Target, a phosphatidylethanolamine-binding family protein from Mycobacterium: MPPPLRWENVPPGTESLALVVDDPDAPAGLYVHWVVTGIPPSTTGIGDGPLPQGASVSLNSAGKAEYFGPCPPAGTGVHHYRFQLYALNQPLTLASSTPAREATETIAKAATAEARIVGLFGG

Starting nanobody: QVQLQESGGGLVQPGGSLRLSCAASGFTFGDVGMRWYRQAPGEEREFVAFISYSGRYTNYADSVKGRFTISRDNGKNTLYLQMNSLKPEDTAVYFCVAQPLFSGDSWGQGTQVTVSS

Modelled complex:
Amino acid sequence: MPPPLRWENVPPGTESLALVVDDPDAPAGLYVHWVVTGIPPSTTGIGDGPLPQGASVSLNSAGKAEYFGPCPPAGTGVHHYRFQLYALNQPLTLASSTPAREATETIAKAATAEARIVGLFGG
Amino acid sequence: QVQLQESGGGLVQPGGSLRLSCAASGFTFGDVGMRWYRQAPGEEREFVAFISYSGRYTNYADSVKGRFTISRDNGKNTLYLQMNSLKPEDTAVYFCVAQPLFSGDSWGQGTQVTVSS
């Protein structure tokens, strides 16, 4: 369901990666679609197969530990879906019961690098 | 063509201070998390500090925490590193680093900081 993502040049000293997919343009404000932690730093992509061993999915904004794909309500204009990769100089694997806001804040506070791709949906 | 140019390095006595600047162009600076790295002679590059695209979140290597402060001015496309209480082990070439998308890192040419008694 999630689109395939590829990356390279993970910074030296990185011990884990995290991925956050969200939509800041959702009607009720920021909506978290996917939160993945515990991604090994040797990983170069995600989304076209099973998650890497050790990876954990925390709750999305619907309260489920899964990817919730883009489905913007009709007539709400263009939505900016952000695919955000974080590098961390420490191991970080969050429980599958971790709420979306807590998970995304914990990741952002621990990050030592970040990258972003924006997808546009709706219209 | 990302361009990063560091400045502000120099020779300083132990306990002194320096402020490094990194002028950035060729990308939308306010959309990119920025980092400082350093490299002492004969050593690998070492992470120093990170600041998120908005400036809301920062992180530091344990060796500099409490002494160094990373900041950014998105209106001037400039990254800063305030270095206080400098020690001889802080002697290195300091690099600013941008990673504007999934395309990999862009590095400046570096500025030398030398701390000697």
């Amino acid at each position: 369901m999630p689109p395939p993502l590829r990356w390279e040049n993970v910074p030296p000293g990185t011990e884990s990666l995290a991925l956050v997919v969200d939509d800041p343009d959702a009607p009720a404000g920021l909506y978290v679609h996917w939160v993945v932690t515990g991604i090994p730093p040797s990983t170069t992509g995600i989304g076209d197969g099973p998650l890497p061993q050790g990876a954990s999915v925390s709750l999305n904004s619907a309260g489920k530990a899964e990817y919730f794909g883009p489905c913007p309500p009709a007539g709400t204009g263009v939505h900016h879906y952000r695919f955000q990769l974080y590098a961390l100089n420490q191991p970080l694997t969050l429980a599958s019961s971790t709420p979306a806001r807590e998970a995304t804040e914990t990741i952002a506070k621990a990050a030592t690098a970040e990258a972003r791709i924006v997808g546009l949906f709706g219209g | 063509q990302v361009q990063l140019q560091e400045s502000g390095g120099g020779l300083v006595q132990p306990g002194g201070s320096l402020r490094l600047s990194c002028a950035a162009s060729g990308f939308t600076f306010g959309d990119v998390g920025m980092r400082w790295y350093r490299q002492a002679p004969g050593e690998e590059r070492e992470f120093v500090a990170f600041i998120s695209y908005s400036g809301r979140y920062t992180n530091y290597a344990d060796s500099v925490k409490g002494r160094f402060t990373i900041s950014r001015d998105n209106g001037k496309n400039t990254l800063y590193l305030q270095m206080n209480s400098l020690k001889p082990e802080d002697t290195a070439v300091y690099f600013c680093v941008a990673q504007p998308l999934f395309s990999g890192d862009s590095w400046g040419q570096g500025t030398q900081v030398t701390v000697s008694s």

The site combines a target strand running from Thr112 to Val118, the helix before it, which carries Ala108 and Lys109, and a loop from Trp7 to Pro12. The nanobody, or binder, meets it mainly through its three variable loops, CDR1, CDR2 and CDR3. Residues are numbered sequentially along each chain, without an antibody numbering scheme. All structures and binding outcomes here are computed predictions, and none has been measured.

The first mutant combines Val32Ile, Ser52Met and Leu101Lys, one swap in each CDR, and is predicted to be severely damaging. The original residues only graze the target's Glu114 or Ala115. The mutant has no reliable modelled placement, so its contacts cannot tell us which swap is responsible.

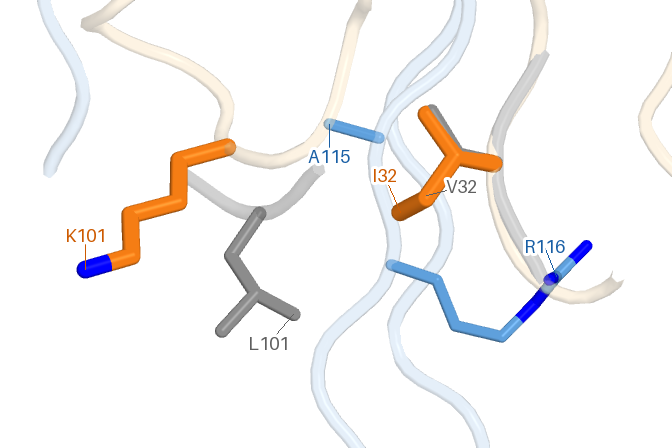
Leu101Lys and Val32Ile are overlaid on the earlier pose near target Ala115 and Arg116, with old side chains gray, new ones orange and target residues blue. Throughout, dashed lines are the polar contacts of just the one model drawn; the text counts only contacts that most of the models share.

Tyr53Leu, Leu101Phe and Phe102Val, again made in the starting design, are together predicted to be highly advantageous. In CDR3, Phe102 originally lies against target residues that include Trp7 and Leu85, whereas Val102 just brushes the target's Asn9. The new Phe101 takes over both partners, adds the target's Val10, Pro11, Leu17, Tyr86 and Ala87, and forms backbone hydrogen bonds with its Glu8 and Asn9. In CDR2, Leu53 keeps the hydrogen bond to target Glu114 and the packing on Arg116, and now packs on Glu114 too. Moving the aromatic ring one position plausibly seats it better in a hydrophobic pocket, although no swap is tested alone. This becomes the best design so far.

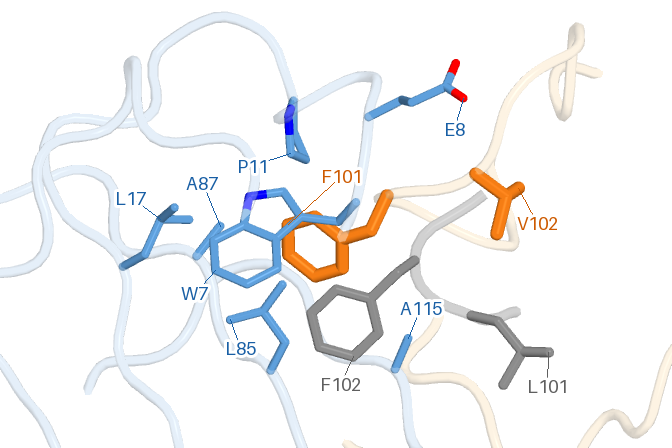
Leu101Phe and Phe102Val are shown among target Trp7, Pro11, Leu85 and Ala87, with the old binder overlaid on the new pose.

For Asp31Tyr, Tyr57Ser and Val102His, the prediction is heavy damage. No dependable pose emerges. The swaps remove the acid that pairs CDR1 with target Arg116 and the CDR2 ring that rests on target Ala108 and Lys109, while enlarging a lightly engaged CDR3 residue. Any of these could contribute.

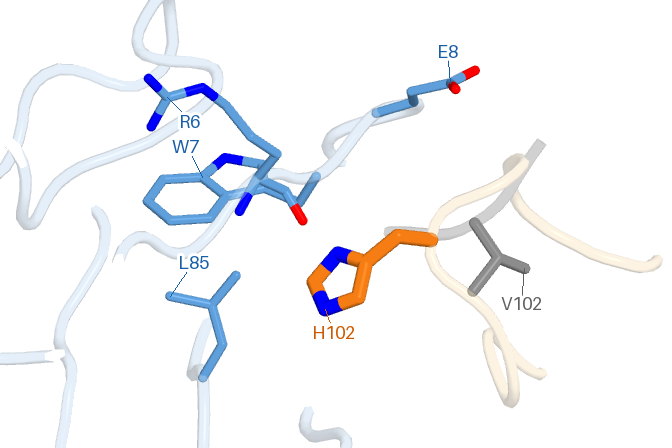
Val102His is overlaid on the earlier pose near target Trp7, Glu8 and Leu85.

Combining Asp31Tyr with Gly33His and Ser103Glu is also predicted to be very damaging. Ser103 in CDR3 scarcely reaches target Asn9, but Gly33 in CDR1 bonds backbone to backbone with target Glu114. So close an approach may leave no room for histidine, though without a trustworthy structure this remains an inference.

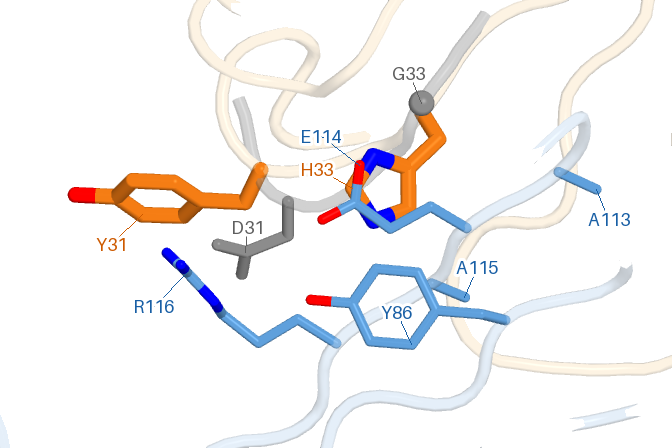
Asp31Tyr and Gly33His are overlaid on the earlier pose beside target Ala113 to Arg116.

The mutant carrying Ser54Glu, Gln99Asn and Pro100Asp is predicted to be advantageous. Neither Ser54 in CDR2 nor Gln99 in CDR3 has a steady partner beforehand. Glu54 now forms salt bridges with the target's Arg82 and Arg116, while Asn99 hydrogen-bonds to the backbone of target Asn9 and packs on Pro11. Asp100 gives up proline's packing on target Pro11, Ala113 and Ala115, and the binder's Phe101 trades target Trp7, Leu17 and Tyr86 for Ala113 and Glu114. The new polar contacts may outweigh the lost packing. All three swaps are carried forward.

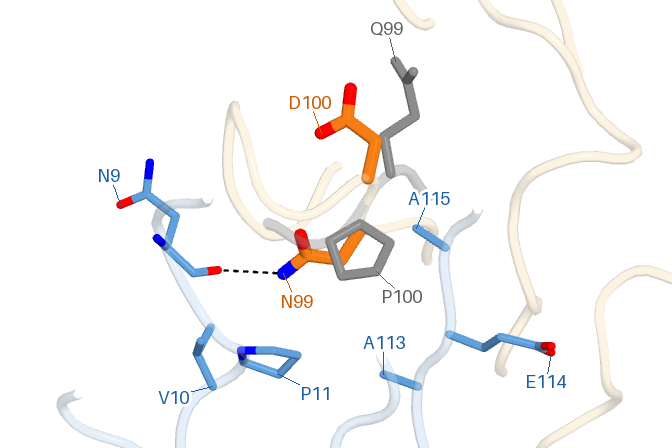
Pro100Asp and Gln99Asn are shown with target Asn9 to Pro11 and Ala113 to Ala115.

Asp31Phe, made alone, is predicted to be advantageous as well. This CDR1 position keeps its backbone hydrogen bond and packing with target Arg116, and the ring extends to target Val118. Covering that nonpolar side chain probably explains the gain, which comes even though the binder's Glu54 loses target Arg82 and its Arg35 loses target Ala113. Phe31 joins the best design so far.

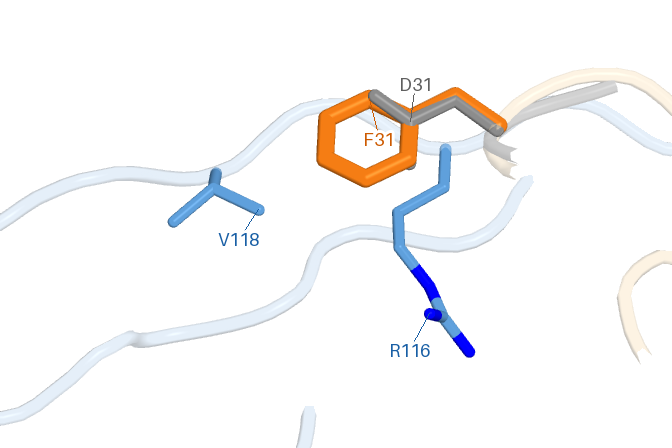
Asp31Phe is shown beside target Arg116 and Val118.

Severe damage is predicted for Phe31Asp together with Arg35Met and Val102Asn. This mutant gives up the ring on target Val118 and alters binder residues that touch target Pro11 and Asn9. It cannot be placed with confidence. Since earlier designs dock with Asp31, that reversal is unlikely to be the whole cause.

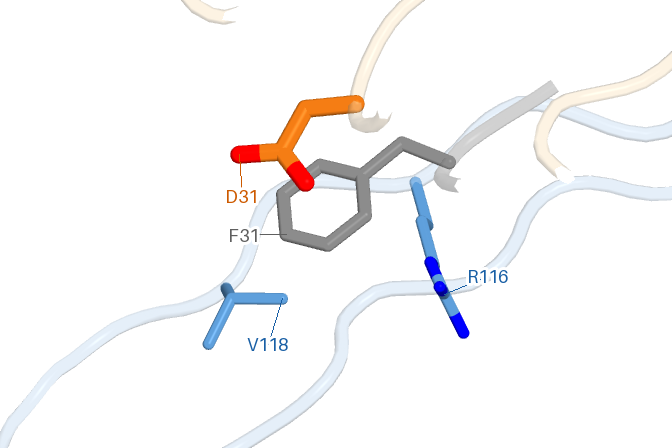
Phe31Asp is shown beside target Arg116 and Val118.

Leu53Phe, Tyr57Trp and Ser103Lys make a set predicted to be strongly damaging. Yet Phe53 keeps leucine's contacts and adds target Gln84 and Ala115, Trp57 still lies on target Ala108 and Lys109, and Lys103 grazes target Asn9 as serine does. The binder's Arg56 even gains a salt bridge to target Glu105. The contacts do not explain this result, a reminder that touching more of the target need not mean fitting it better.

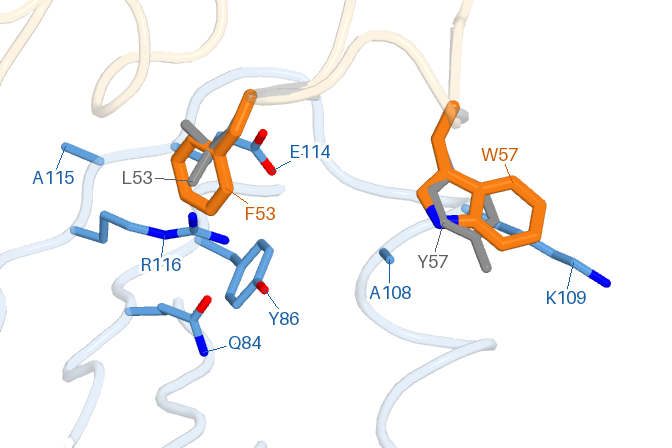
Leu53Phe and Tyr57Trp are shown with target Gln84, Ala108, Lys109, Glu114 and Arg116.

Three CDR3 swaps, Asn99Asp, Phe101Tyr and Val102Pro, are predicted to do great damage. With no credible pose, we have only chemistry to go on. Aspartate cannot donate asparagine's side-chain hydrogen bond, tyrosine brings a hydroxyl to a nonpolar pocket, and proline restricts a backbone that bonds to target Asn9. Their effects cannot be separated.

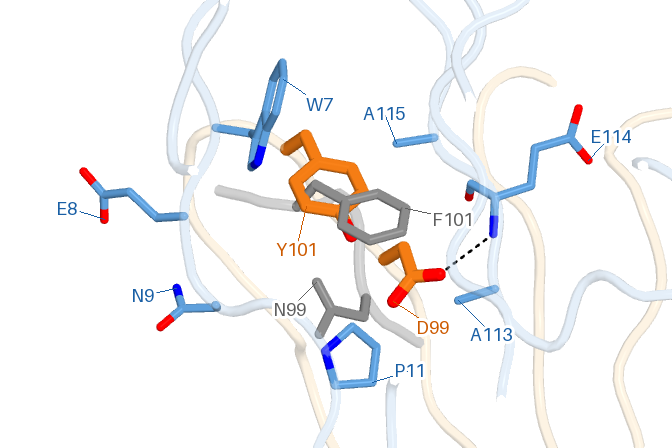
Phe101Tyr and Asn99Asp are shown with target Trp7, Asn9, Pro11 and Ala115.

The single swap Tyr57Lys is predicted to be highly damaging. Tyrosine at this CDR2 position covers both Ala108 and Lys109 on the target helix, whereas lysine holds only Ala108. New contacts from the binder's Arg35 to target Thr112, and from its Glu54 to target Arg82, do not compensate. The likely costs are the loss of a broad packing surface and a positive charge placed near the target's own lysine.

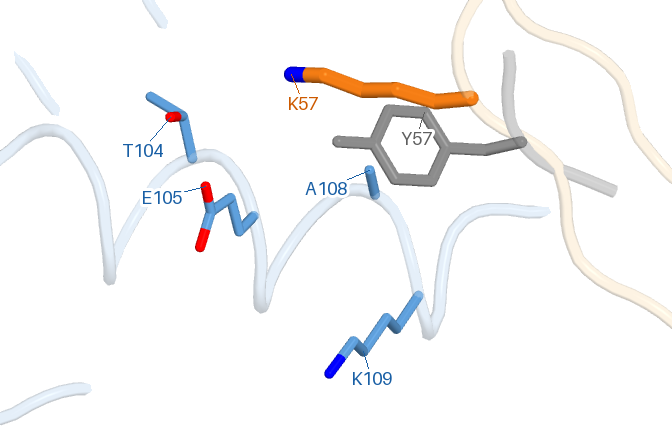
Tyr57Lys is shown against target Glu105, Ala108 and Lys109.

A mutant with Phe50Met, Glu54Asp and Asn99Tyr is predicted to be severely damaging. It removes the CDR2 ring spanning target Ala111 to Glu114, shortens the acid that reaches target Arg116, and replaces the small amide beside target Asn9 with a bulky ring. Its position on the target is unresolved, and no single swap can be blamed.

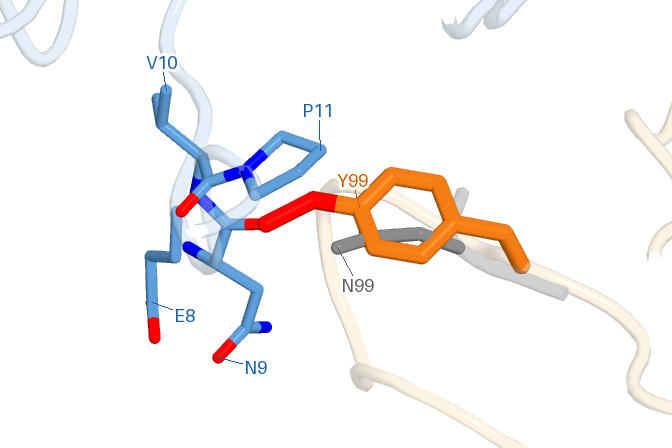
Asn99Tyr is shown beside target Glu8 to Pro11.

Val102Leu is predicted to be tolerated, with essentially no change. Both CDR3 residues make the same backbone-mediated hydrogen bond to target Asn9, and the longer side chain finds no new partner. The best design so far keeps valine.

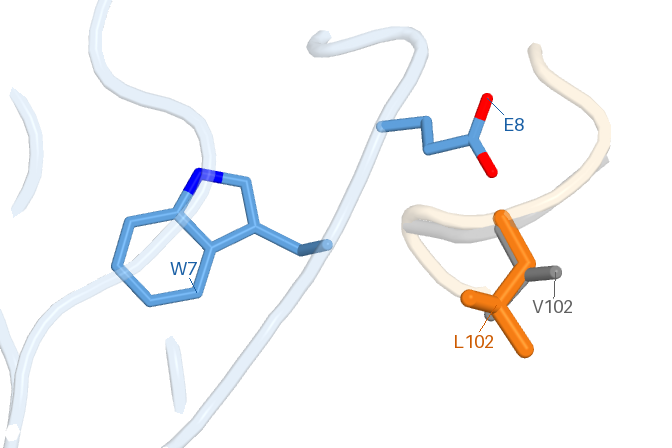
Val102Leu is shown near target Trp7 and Glu8.

By itself, Asn59Asp is predicted to be very damaging. Asn59 in CDR2 hydrogen-bonds to the backbone of target Lys109 and Ala111, where the helix ends, and the mutant has no convincing pose. Aspartate is almost the same size, so the probable cause is chemical: a hydrogen-bond donor becomes a negative charge facing backbone carbonyl oxygens.

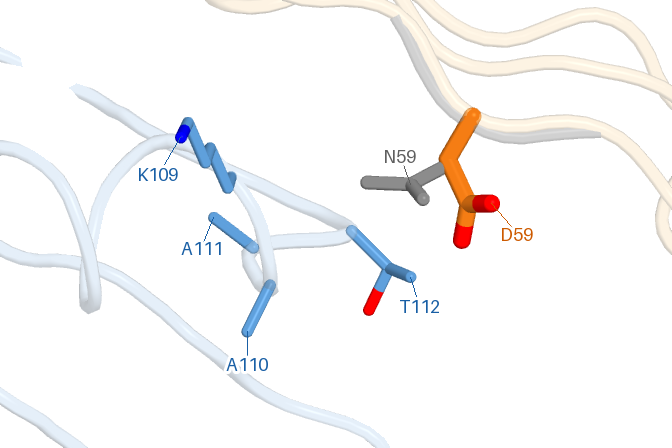
Asn59Asp is overlaid on the earlier pose beside target Lys109 to Thr112.

Tyr57Val is predicted to be damaging. Like lysine at this position, valine keeps target Ala108 but loses Lys109, while contacts appear elsewhere with target Thr112 and Arg82. Because valine is neutral, charge cannot be the whole explanation. The ring's reach seems to matter, and repulsion may account for lysine's larger penalty.

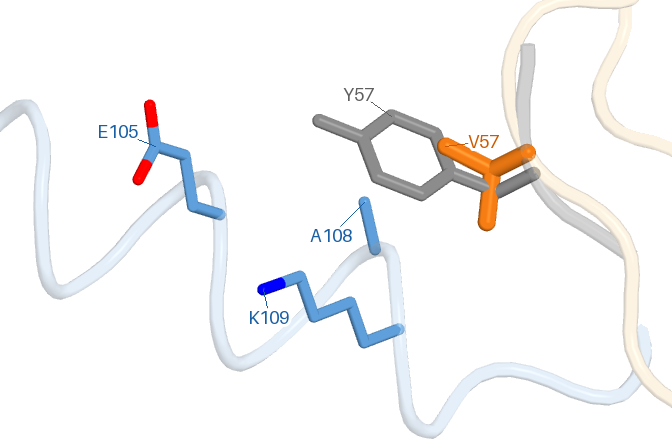
Tyr57Val is shown against target Glu105, Ala108 and Lys109.

For Asp105Ile in CDR3, the predicted effect is damaging. Aspartate only skims target Pro11 and Pro12, and isoleucine packs on Pro12, but the whole binder shifts. Its Phe31 moves its backbone bond from target Arg116 to Glu114 and loses Val118, while its Gly33 moves from target Glu114 to Thr112. This two-residue slip along the strand apparently costs more than the local packing gains.

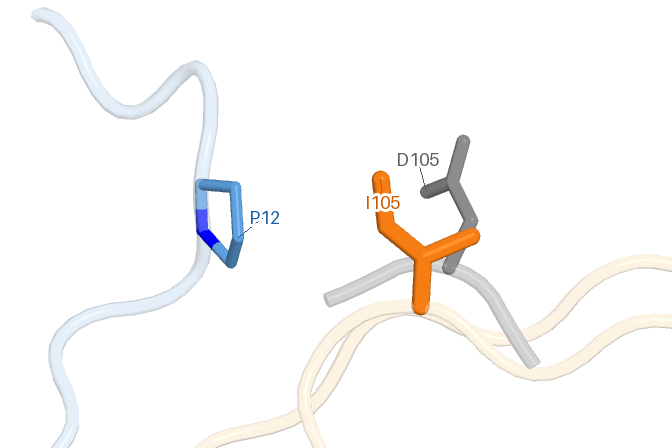
Asp105Ile is shown near target Pro12, with the old binder overlaid on the new pose.

Gly33Phe, Ser52Gly and Tyr57Leu are jointly predicted to be strongly damaging. No reliable complex is obtained. The mutant changes two small binder residues beside target Glu114 and removes the ring from the target helix. Crowding at position 33 would fit the earlier histidine mutant, but neither isolates it.

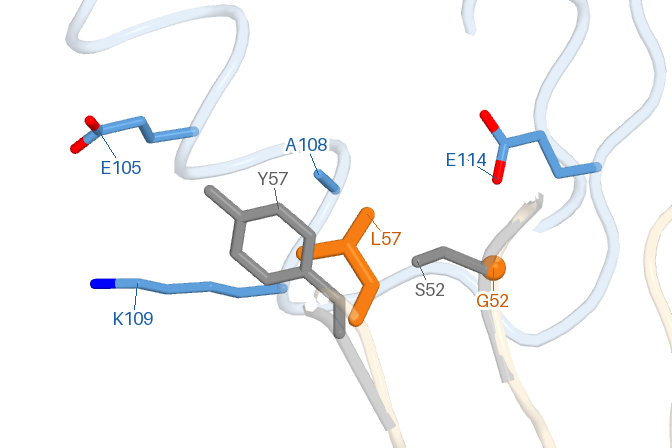
Tyr57Leu and Ser52Gly are overlaid on the earlier pose near target Ala108, Lys109 and Glu114.

Gly30Ser in CDR1 is predicted to be tolerated, leaving binding about the same. Neither residue makes a lasting contact with the target, and the swap is not kept.

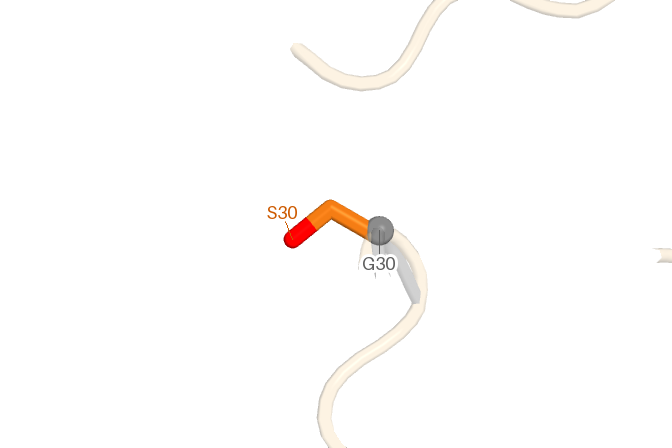
Gly30Ser is shown with no target residue close enough to draw.

The best design overall carries Asp31Phe, Tyr53Leu, Ser54Glu, Gln99Asn, Pro100Asp, Leu101Phe and Phe102Val. Its interface is modelled with confidence, and it is predicted to bind far better than the starting nanobody.

Its sequence is: QVQLQESGGGLVQPGGSLRLSCAASGFTFGFVGMRWYRQAPGEEREFVAFISLEGRYTNYADSVKGRFTISRDNGKNTLYLQMNSLKPEDTAVYFCVANDFVSGDSWGQGTQVTVSS

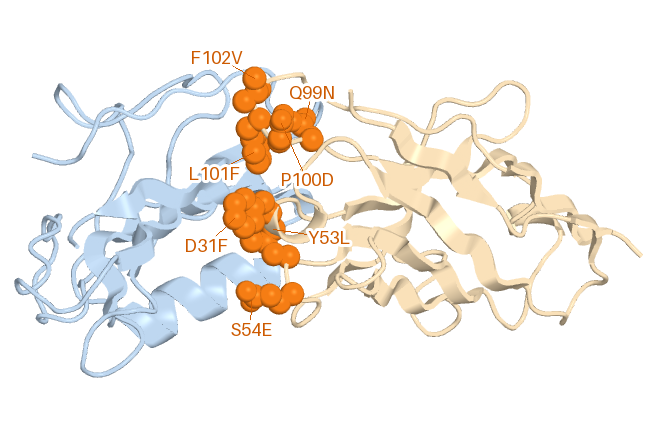
The whole final complex is shown with the target pale blue, the binder pale orange and the side chains that differ from the start as orange spheres.

Against this target, the predictions favor aromatic packing held in register by hydrogen bonds. The clearest evidence supports binder Phe31 on target Arg116 and Val118, Tyr57 across target Ala108 and Lys109, and a neutral donor, Asn59, at the end of the helix. Swaps made in groups support Phe101 in the pocket around target Val10, Leu85 and Ala87, Leu53 on the strand, an acid at 54 facing target Arg116, and Asn99 beside target Asn9. Binder Phe50 and Gly33 stay against the strand in the best design, while position 30 accepts glycine or serine and position 102 valine or leucine. The predictions argue against lysine or valine at binder position 57, a negative charge at 59, swaps such as Asp105Ile that shift the strand pairing and, less certainly, bulk at 33.